The target is a bacterial protein containing an IS110-like transposase N-terminal domain: MTTRQRSTSSSTDPPVRREVVLGVDTHGEVHVAAVVSLLGKVLGTESFPATAVGYRRLLVWARKLGTVRRAGVEGTGTFGGGLSRYLLAQQIQVFEVNRPL

The starting binder is a nanobody, numbered sequentially along its chain: QVQLVESGGGLVQTGDSLRLSCAASGRTSVIFRMGWFRQAPGKERELVAAIGRGGSYIYYADFAKGRFTISRDNAKNMLYLRMSSLKPEDTAVYYCAARGFGSITGDVSSVDYWGQGTQVTVSS

The predicted pose of the binder on its target:
């Protein structure tokens, strides 16, 4: 039996999207991104150029898989600096990824 | 699911060099970082070296600096540890280890995948 929300309030209420965490392994030319569920399941991985256009494409891609509130970025002060600044401007909380393992 | 298989261990003499290999298979796209641990009898497992997916992040434990070199070949899904100037205290089981993107939350990092280990014995 499928229950729809159209009868409980406004039929225009958006569906609740699952929250996900964005993880990014940074490199000088290419960033490898993963979208991870709150339970730790990798929902997808994709590579993007380390450019302003690449950052935008990365976030658009990630948002197709869920609501992005937090991102773990490697090298926020080095290779990941541009991406980190972009994500912060999009009001996404950015964490430095723990080293070494 | 990721599988890690080490090879290249054996019996060598003090001063020798040895290269360990680790083959990764399965869903290798989820691997964020790889490394080597070792465990001598009666001791805790300790980190030897780690390397990021892009190869620019590299870590060595103090005992490994200047003697060991970690590298990886992403096209072949291989991780390597070249050990030189080996000493009897390097005798241990060496484990290939990997951390996946699934544990990338800002919490304490942990190893998600372990190999079975390869024995290295360095005689006097």
């Amino acid at each position: 039996m499928t229950t729809r929300q159209r009868s409980t309030s406004s039929s225009t209420d958006p569906p609740v999207r699952r929250e996900v965490v964005l993880g990014v392994d940074t490199h000088g030319e290419v960033h490898v991104a993963a979208v991870v569920s709150l339970l730790g399941k990798v929902l997808g991985t994709e590579s993007f150029p380390a450019t302003a256009v690449g950052y935008r494409r990365l976030l658009v891609w990630a948002r197709k898989l869920g609501t992005v509130r937090r991102a773990g970025v490697e090298g926020t002060g080095t290779f990941g600096g541009g991406l980190s600044r972009y994500l912060l401007a999009q009001q996404i909380q950015v964490f430095e990824v723990n080293r070494p393992l | 699911q990721v599988q890690l298989v080490e090879s290249g261990g054996g019996l060598v003499q003090t001063g020798d060099s040895l290269r360990l290999s680790c083959a990764a298979s399965g869903r290798t796209s989820v691997i964020f970082r790889m490394g080597w641990f070792r465990q001598a009898p009666g001791k805790e497992r300790e980190l030897v070296a780690a390397i990021g997916r892009g190869g620019s992040y590299i870590y060595y434990a103090d005992f490994a600096k200047g003697r060991f070199t970690i590298s990886r070949d992403n096209a072949k899904n291989m991780l390597y540890l070249r050990m030189s100037s080996l000493k009897p205290e390097d005798t241990a089981v060496y484990y290939c280890a990997a951390r996946g993107f699934g544990s990338i939350t800002g919490d304490v990092s942990s190893v998600d995948y372990w190999g079975q280990g390869t024995q290295v014995t360095v005689s006097s």

The target site combines strands, bearing V21, G23, D25, V32, A34, V36 and V97, with loop residues including H27, L38, V42, E74 and the tail from N98 to L101. All structures and changes in binding here come from computation, not experiment. Each step modifies the baseline, the best design so far.

## Positions 105, 108 and 109

In CDR3, T105 grazes target R70 and F95, V108 has no steady partner, and S109 hydrogen-bonds to the backbone of target L101. What does T105I+V108H+S109N do?

Predicted affinity is higher, and this becomes the baseline. I105 packs against target V21, V36 and L38, while H108 brushes target R99 and N109 hydrogen-bonds to it. Isoleucine plausibly suits that hydrophobic patch, though the three mutations share the credit.

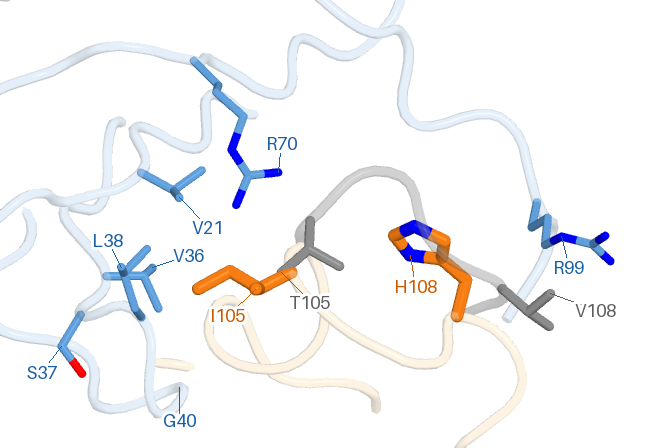
T105I+V108H near target V21, V36, L38 and R99, with old side chains gray, new ones orange and the target blue. Each close-up shows one of several predicted models, with close polar atoms joined by dashes; the text follows the consensus of the predictions, so the two can differ.

## Position 33

R33 in CDR1 forms a salt bridge with target E74, hydrogen-bonds to the backbone of V97 and R99, and leans on P100 and L101. How does R33S fare?

The predicted effect is strongly negative, and no reliable pose emerges. Serine probably lacks the reach and charge to replace arginine.

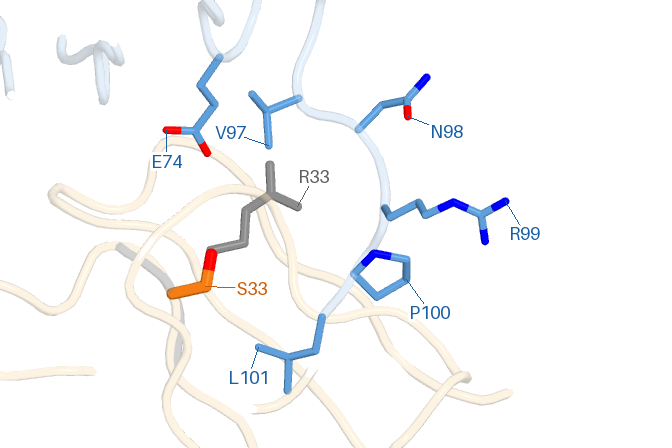
R33S overlaid on the baseline pose, beside target E74 and V97 to L101.

## Positions 33 and 108

R33 still bridges target E74 and the tail, and H108 only skims target R99. What about R33K+H108V?

Predicted affinity is essentially unchanged, so the baseline stays. K33 retains the salt bridge and the hydrogen bond to target R99, which V108 skims. A long, positive side chain appears sufficient here.

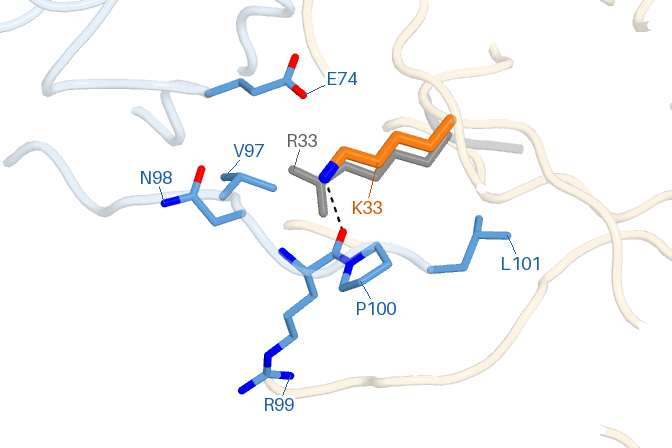
R33K beside target E74 and V97 to L101.

## Position 57

Y57 in CDR2 rests on target E74 and P100, with a backbone hydrogen bond to E74. What follows from Y57D?

The modelled interaction gets weaker. Aspartate gives up the ring's packing and puts a negative charge near target E74, so repulsion is a likely contributor. Y57 stays.

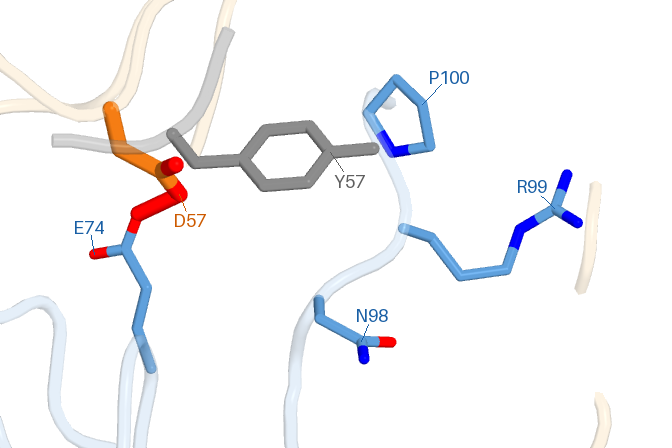
Y57D near target E74 and P100.

## Positions 97 and 99

In the binder's CDR3, A97 barely reaches target L101, while R99 packs against it. Which way does A97L+R99S go?

It is predicted to stabilize the complex and becomes the baseline. Both new residues contact target L101, and binder S103 gains a backbone hydrogen bond to target R99. Trading bulk between the two positions may seat the tail better, though neither mutation is tested alone.

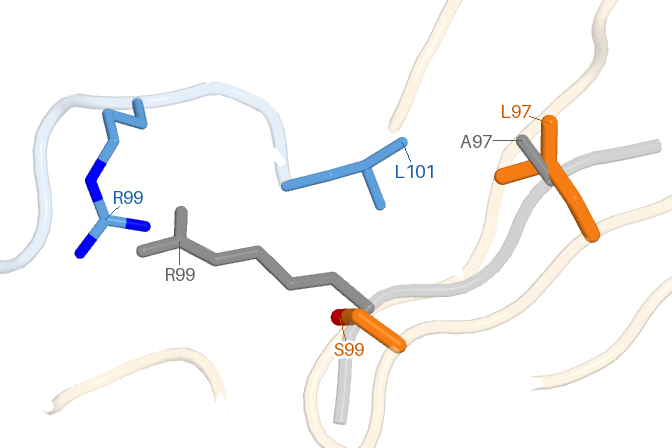
A97L+R99S near target R99 and L101.

## Positions 29, 33 and 101

Binder S29 hydrogen-bonds to target T45, R33 holds E74 and the tail, and F101 lies on G23, D25, V32 and A34. What comes of S29N+R33T+F101Y?

This is a far poorer predicted binder, with no dependable placement. Given the serine result, shortening R33 is a suspect, but the other mutations may contribute.

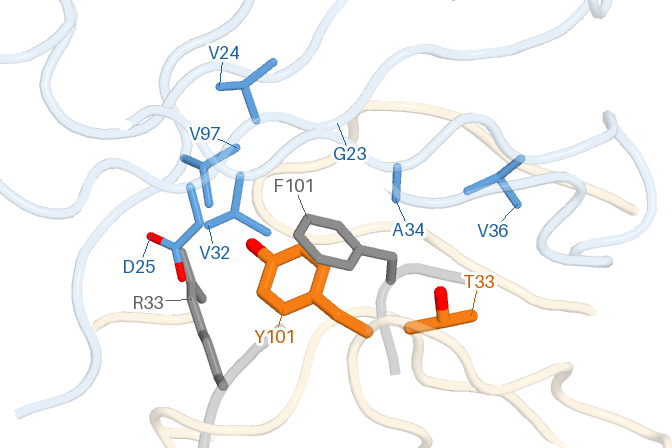
R33T+F101Y near target G23, D25, V32, A34 and V97.

## Position 103

S103 in CDR3 makes a backbone hydrogen bond to target R99. How does the complex respond to S103L?

Predicted affinity is lower. Leucine packs on target V97, R99 and L101, but that hydrogen bond disappears, as does one from binder Y57 to target N98. The added bulk may displace the loop, so serine stays.

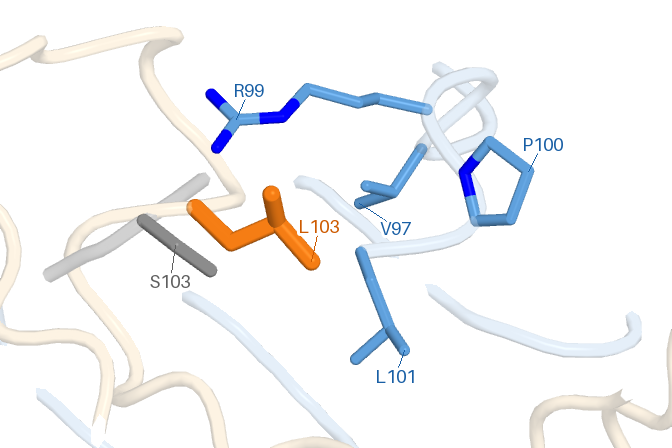
S103L beside target V97 and R99 to L101.

## Positions 54, 97 and 109

G54 in CDR2 lightly touches target D25 to H27 and F79. Binder L97 packs on target L101, whose backbone hydrogen-bonds to N109. What does G54L+L97A+N109S bring?

The predicted effect is negative, and the baseline holds. L54 nestles against target D25 to H27 and V30 to V32, but A97 and S109 scarcely reach L101. A looser hold on the tail may outweigh the new packing.

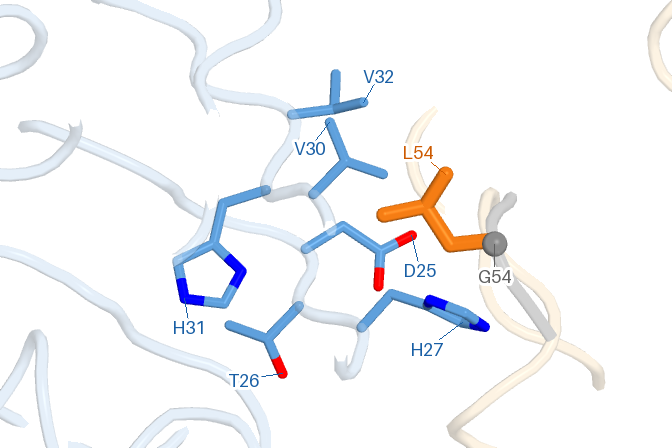
G54L, with the old binder overlaid on the new pose, near target D25 to H27 and V30 to V32.

## Positions 56, 99 and 106

Binder S56 grazes target T26 and F79, among others, S99 contacts L101, and G106 makes a backbone hydrogen bond to target R99. Where does S56G+S99R+G106V lead?

It is predicted to destabilize the complex. The restored arginine still contacts target L101, but G56 and V106 have no steady partners. Valine may disfavor a backbone shape that glycine allows, although the cause is not isolated.

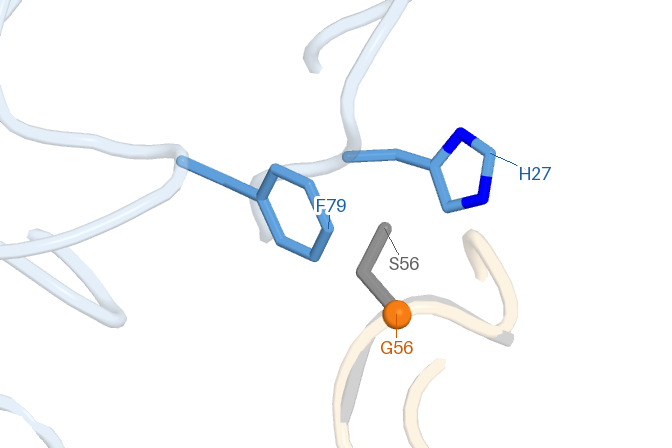
S56G, with the old binder overlaid on the new pose, near target H27 and F79.

## Position 59

Y59 in CDR2 packs against target P100. What happens with Y59K?

The modelled interaction gets much weaker, and the pose becomes uncertain. Aromatic rings stack well on proline, and flexible, charged lysine probably cannot supply that flat surface.

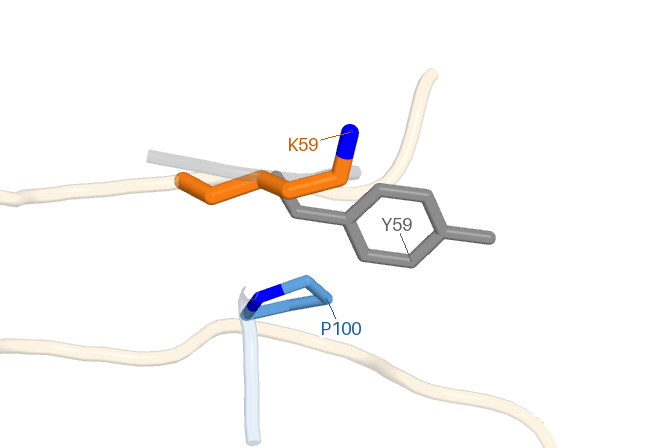
Y59K beside target P100.

## Positions 29, 57 and 59

S29 hydrogen-bonds to target T45. Y57 and Y59 both touch target P100, and Y57 also bonds to the backbone of N98. How does S29Y+Y57Q+Y59L compare?

Predicted affinity is far lower, without a trustworthy pose. Removing both rings from the proline fits the earlier results at these positions, though S29Y could also matter.

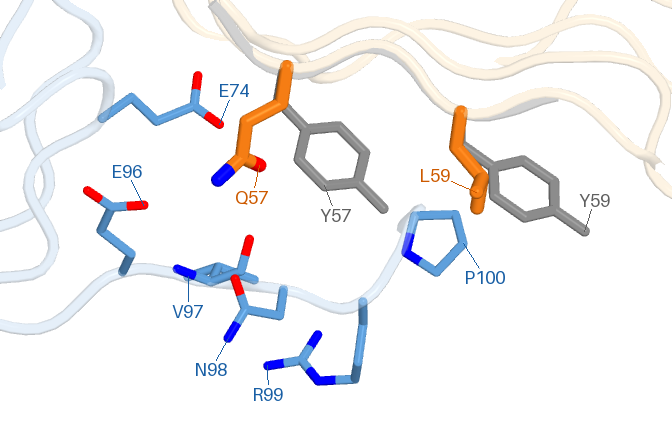
Y57Q+Y59L overlaid on the baseline pose, near target E74 and E96 to P100.

## Positions 32 and 110

F32 in CDR1 packs on target E74 and V97, while S110 in CDR3 just brushes L101. What is the effect of F32I+S110K?

The variant is a much poorer predicted binder and finds no convincing pose. Isoleucine may not fill the ring's space, or lysine may disturb the tail; the pair leaves this open.

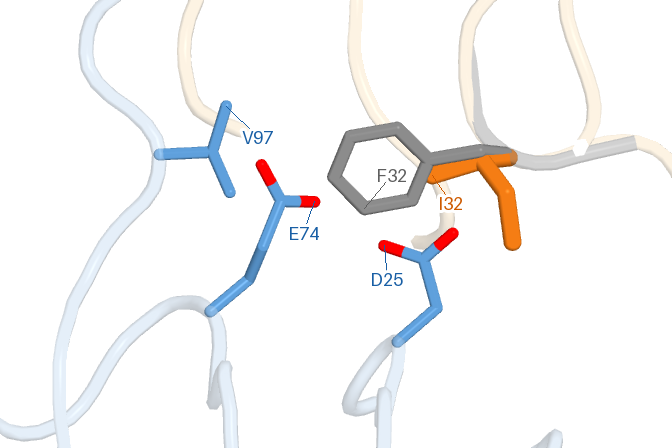
F32I overlaid on the baseline pose, near target D25, E74 and V97.

## Position 31

I31 in CDR1 has no steady contact with the target. What does I31L do?

It is predicted to destabilize the complex severely, leaving no reliable pose. Contacts do not explain this. Perhaps isoleucine's branching shapes the loop that carries F32 and R33.

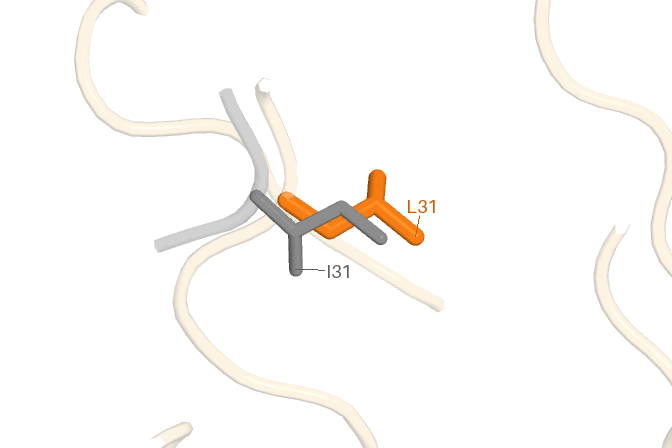
I31L, with no target residue close enough to draw.

## Position 54

G54 still only skims target D25 to H27 and F79. How does G54L fare alone?

The predicted effect is positive, giving a new baseline. Leucine packs against target D25 to H27 and V30 to V32, and its backbone hydrogen-bonds to D25, apparently filling space that glycine leaves empty. The earlier loss with this mutation therefore likely comes from L97A, N109S or both.

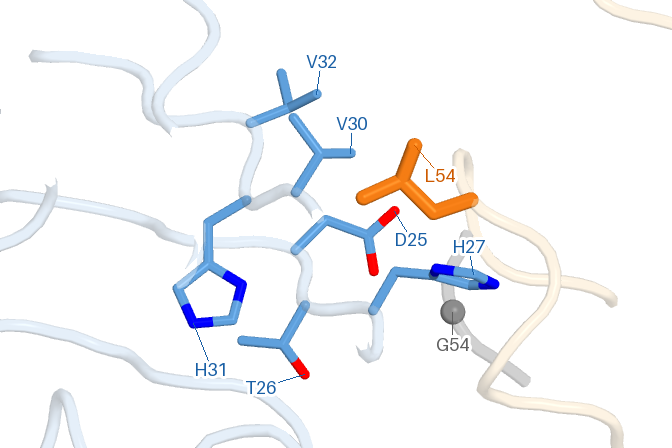
G54L beside target D25 to H27 and V30 to V32.

## Positions 101 and 102

In CDR3, F101 sits on target G23, V32 and A34, and G102 grazes V36, G40 and V42. What results from F101W+G102F?

Predicted affinity is much lower. W101 additionally reaches target V42, and F102 packs on V36, L38 and G40, but binder I105 loses target V36 and R53 loses V32. The larger rings may push neighboring residues out of place.

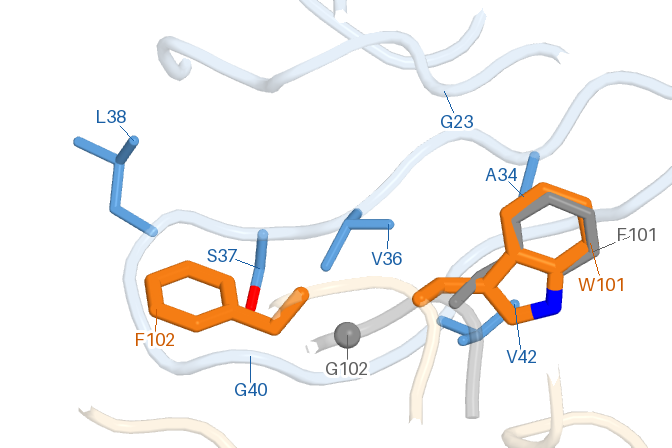
F101W+G102F near target G23, A34, V36, L38, G40 and V42.

## Positions 31, 33 and 105

I31 has no steady partner, R33 hydrogen-bonds to the backbone of target V97, R99 and P100, and I105 covers V21, V36 and L38. What about I31L+R33K+I105T?

The modelled interaction gets far weaker, with no credible pose. I31L alone behaves similarly on the previous baseline and could account for this, so the step says little about the other two mutations.

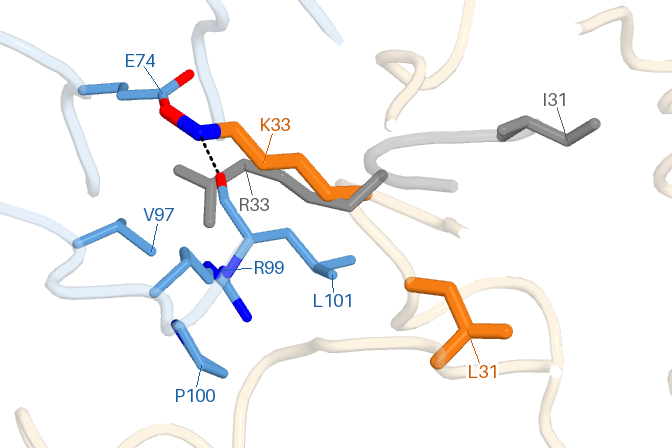
I31L+R33K near target E74, V97 and R99 to L101.

## What this target wants

The best design carries G54L+A97L+R99S+T105I+V108H+S109N. It is a far better predicted binder than the start, although its modelled interface is only moderately certain: QVQLVESGGGLVQTGDSLRLSCAASGRTSVIFRMGWFRQAPGKERELVAAIGRLGSYIYYADFAKGRFTISRDNAKNMLYLRMSSLKPEDTAVYYCLASGFGSIIGDHNSVDYWGQGTQVTVSS

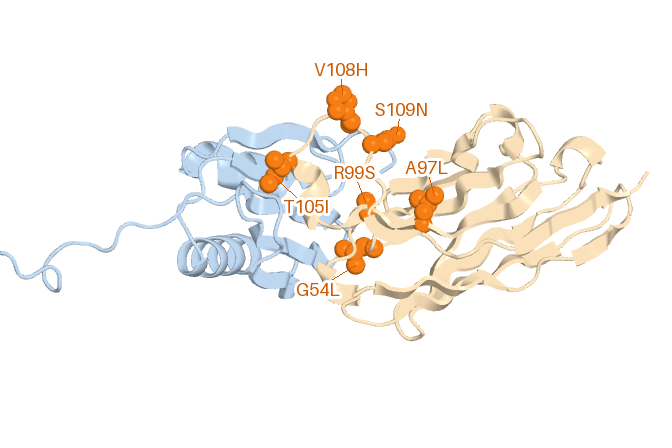
The final complex, with the target pale blue, the binder pale orange and side chains that differ from the start as orange spheres.

The predictions favor hydrophobic side chains fitted to the target's strands: binder L54 beside D25 to V32, F101 over G23, V32 and A34, F32 on V97, and I105 on V21, V36 and L38. Among these, only L54 is supported by a single mutation.

They also favor a close hold on the target's tail. Binder Y57 and Y59 offer rings to P100, while L97, S99 and N109 surround L101. Small S103 and G106 make backbone hydrogen bonds to target R99. Binder position 33 suits a long, positive side chain, though in the final model its arginine bonds to the tail's backbone and no longer shows the salt bridge to E74.

The predictions argue against shortening binder R33, placing a negative charge near target E74, removing either tyrosine, and adding bulk across binder positions 101 to 103. They also favor keeping I31, despite its lack of steady target contact.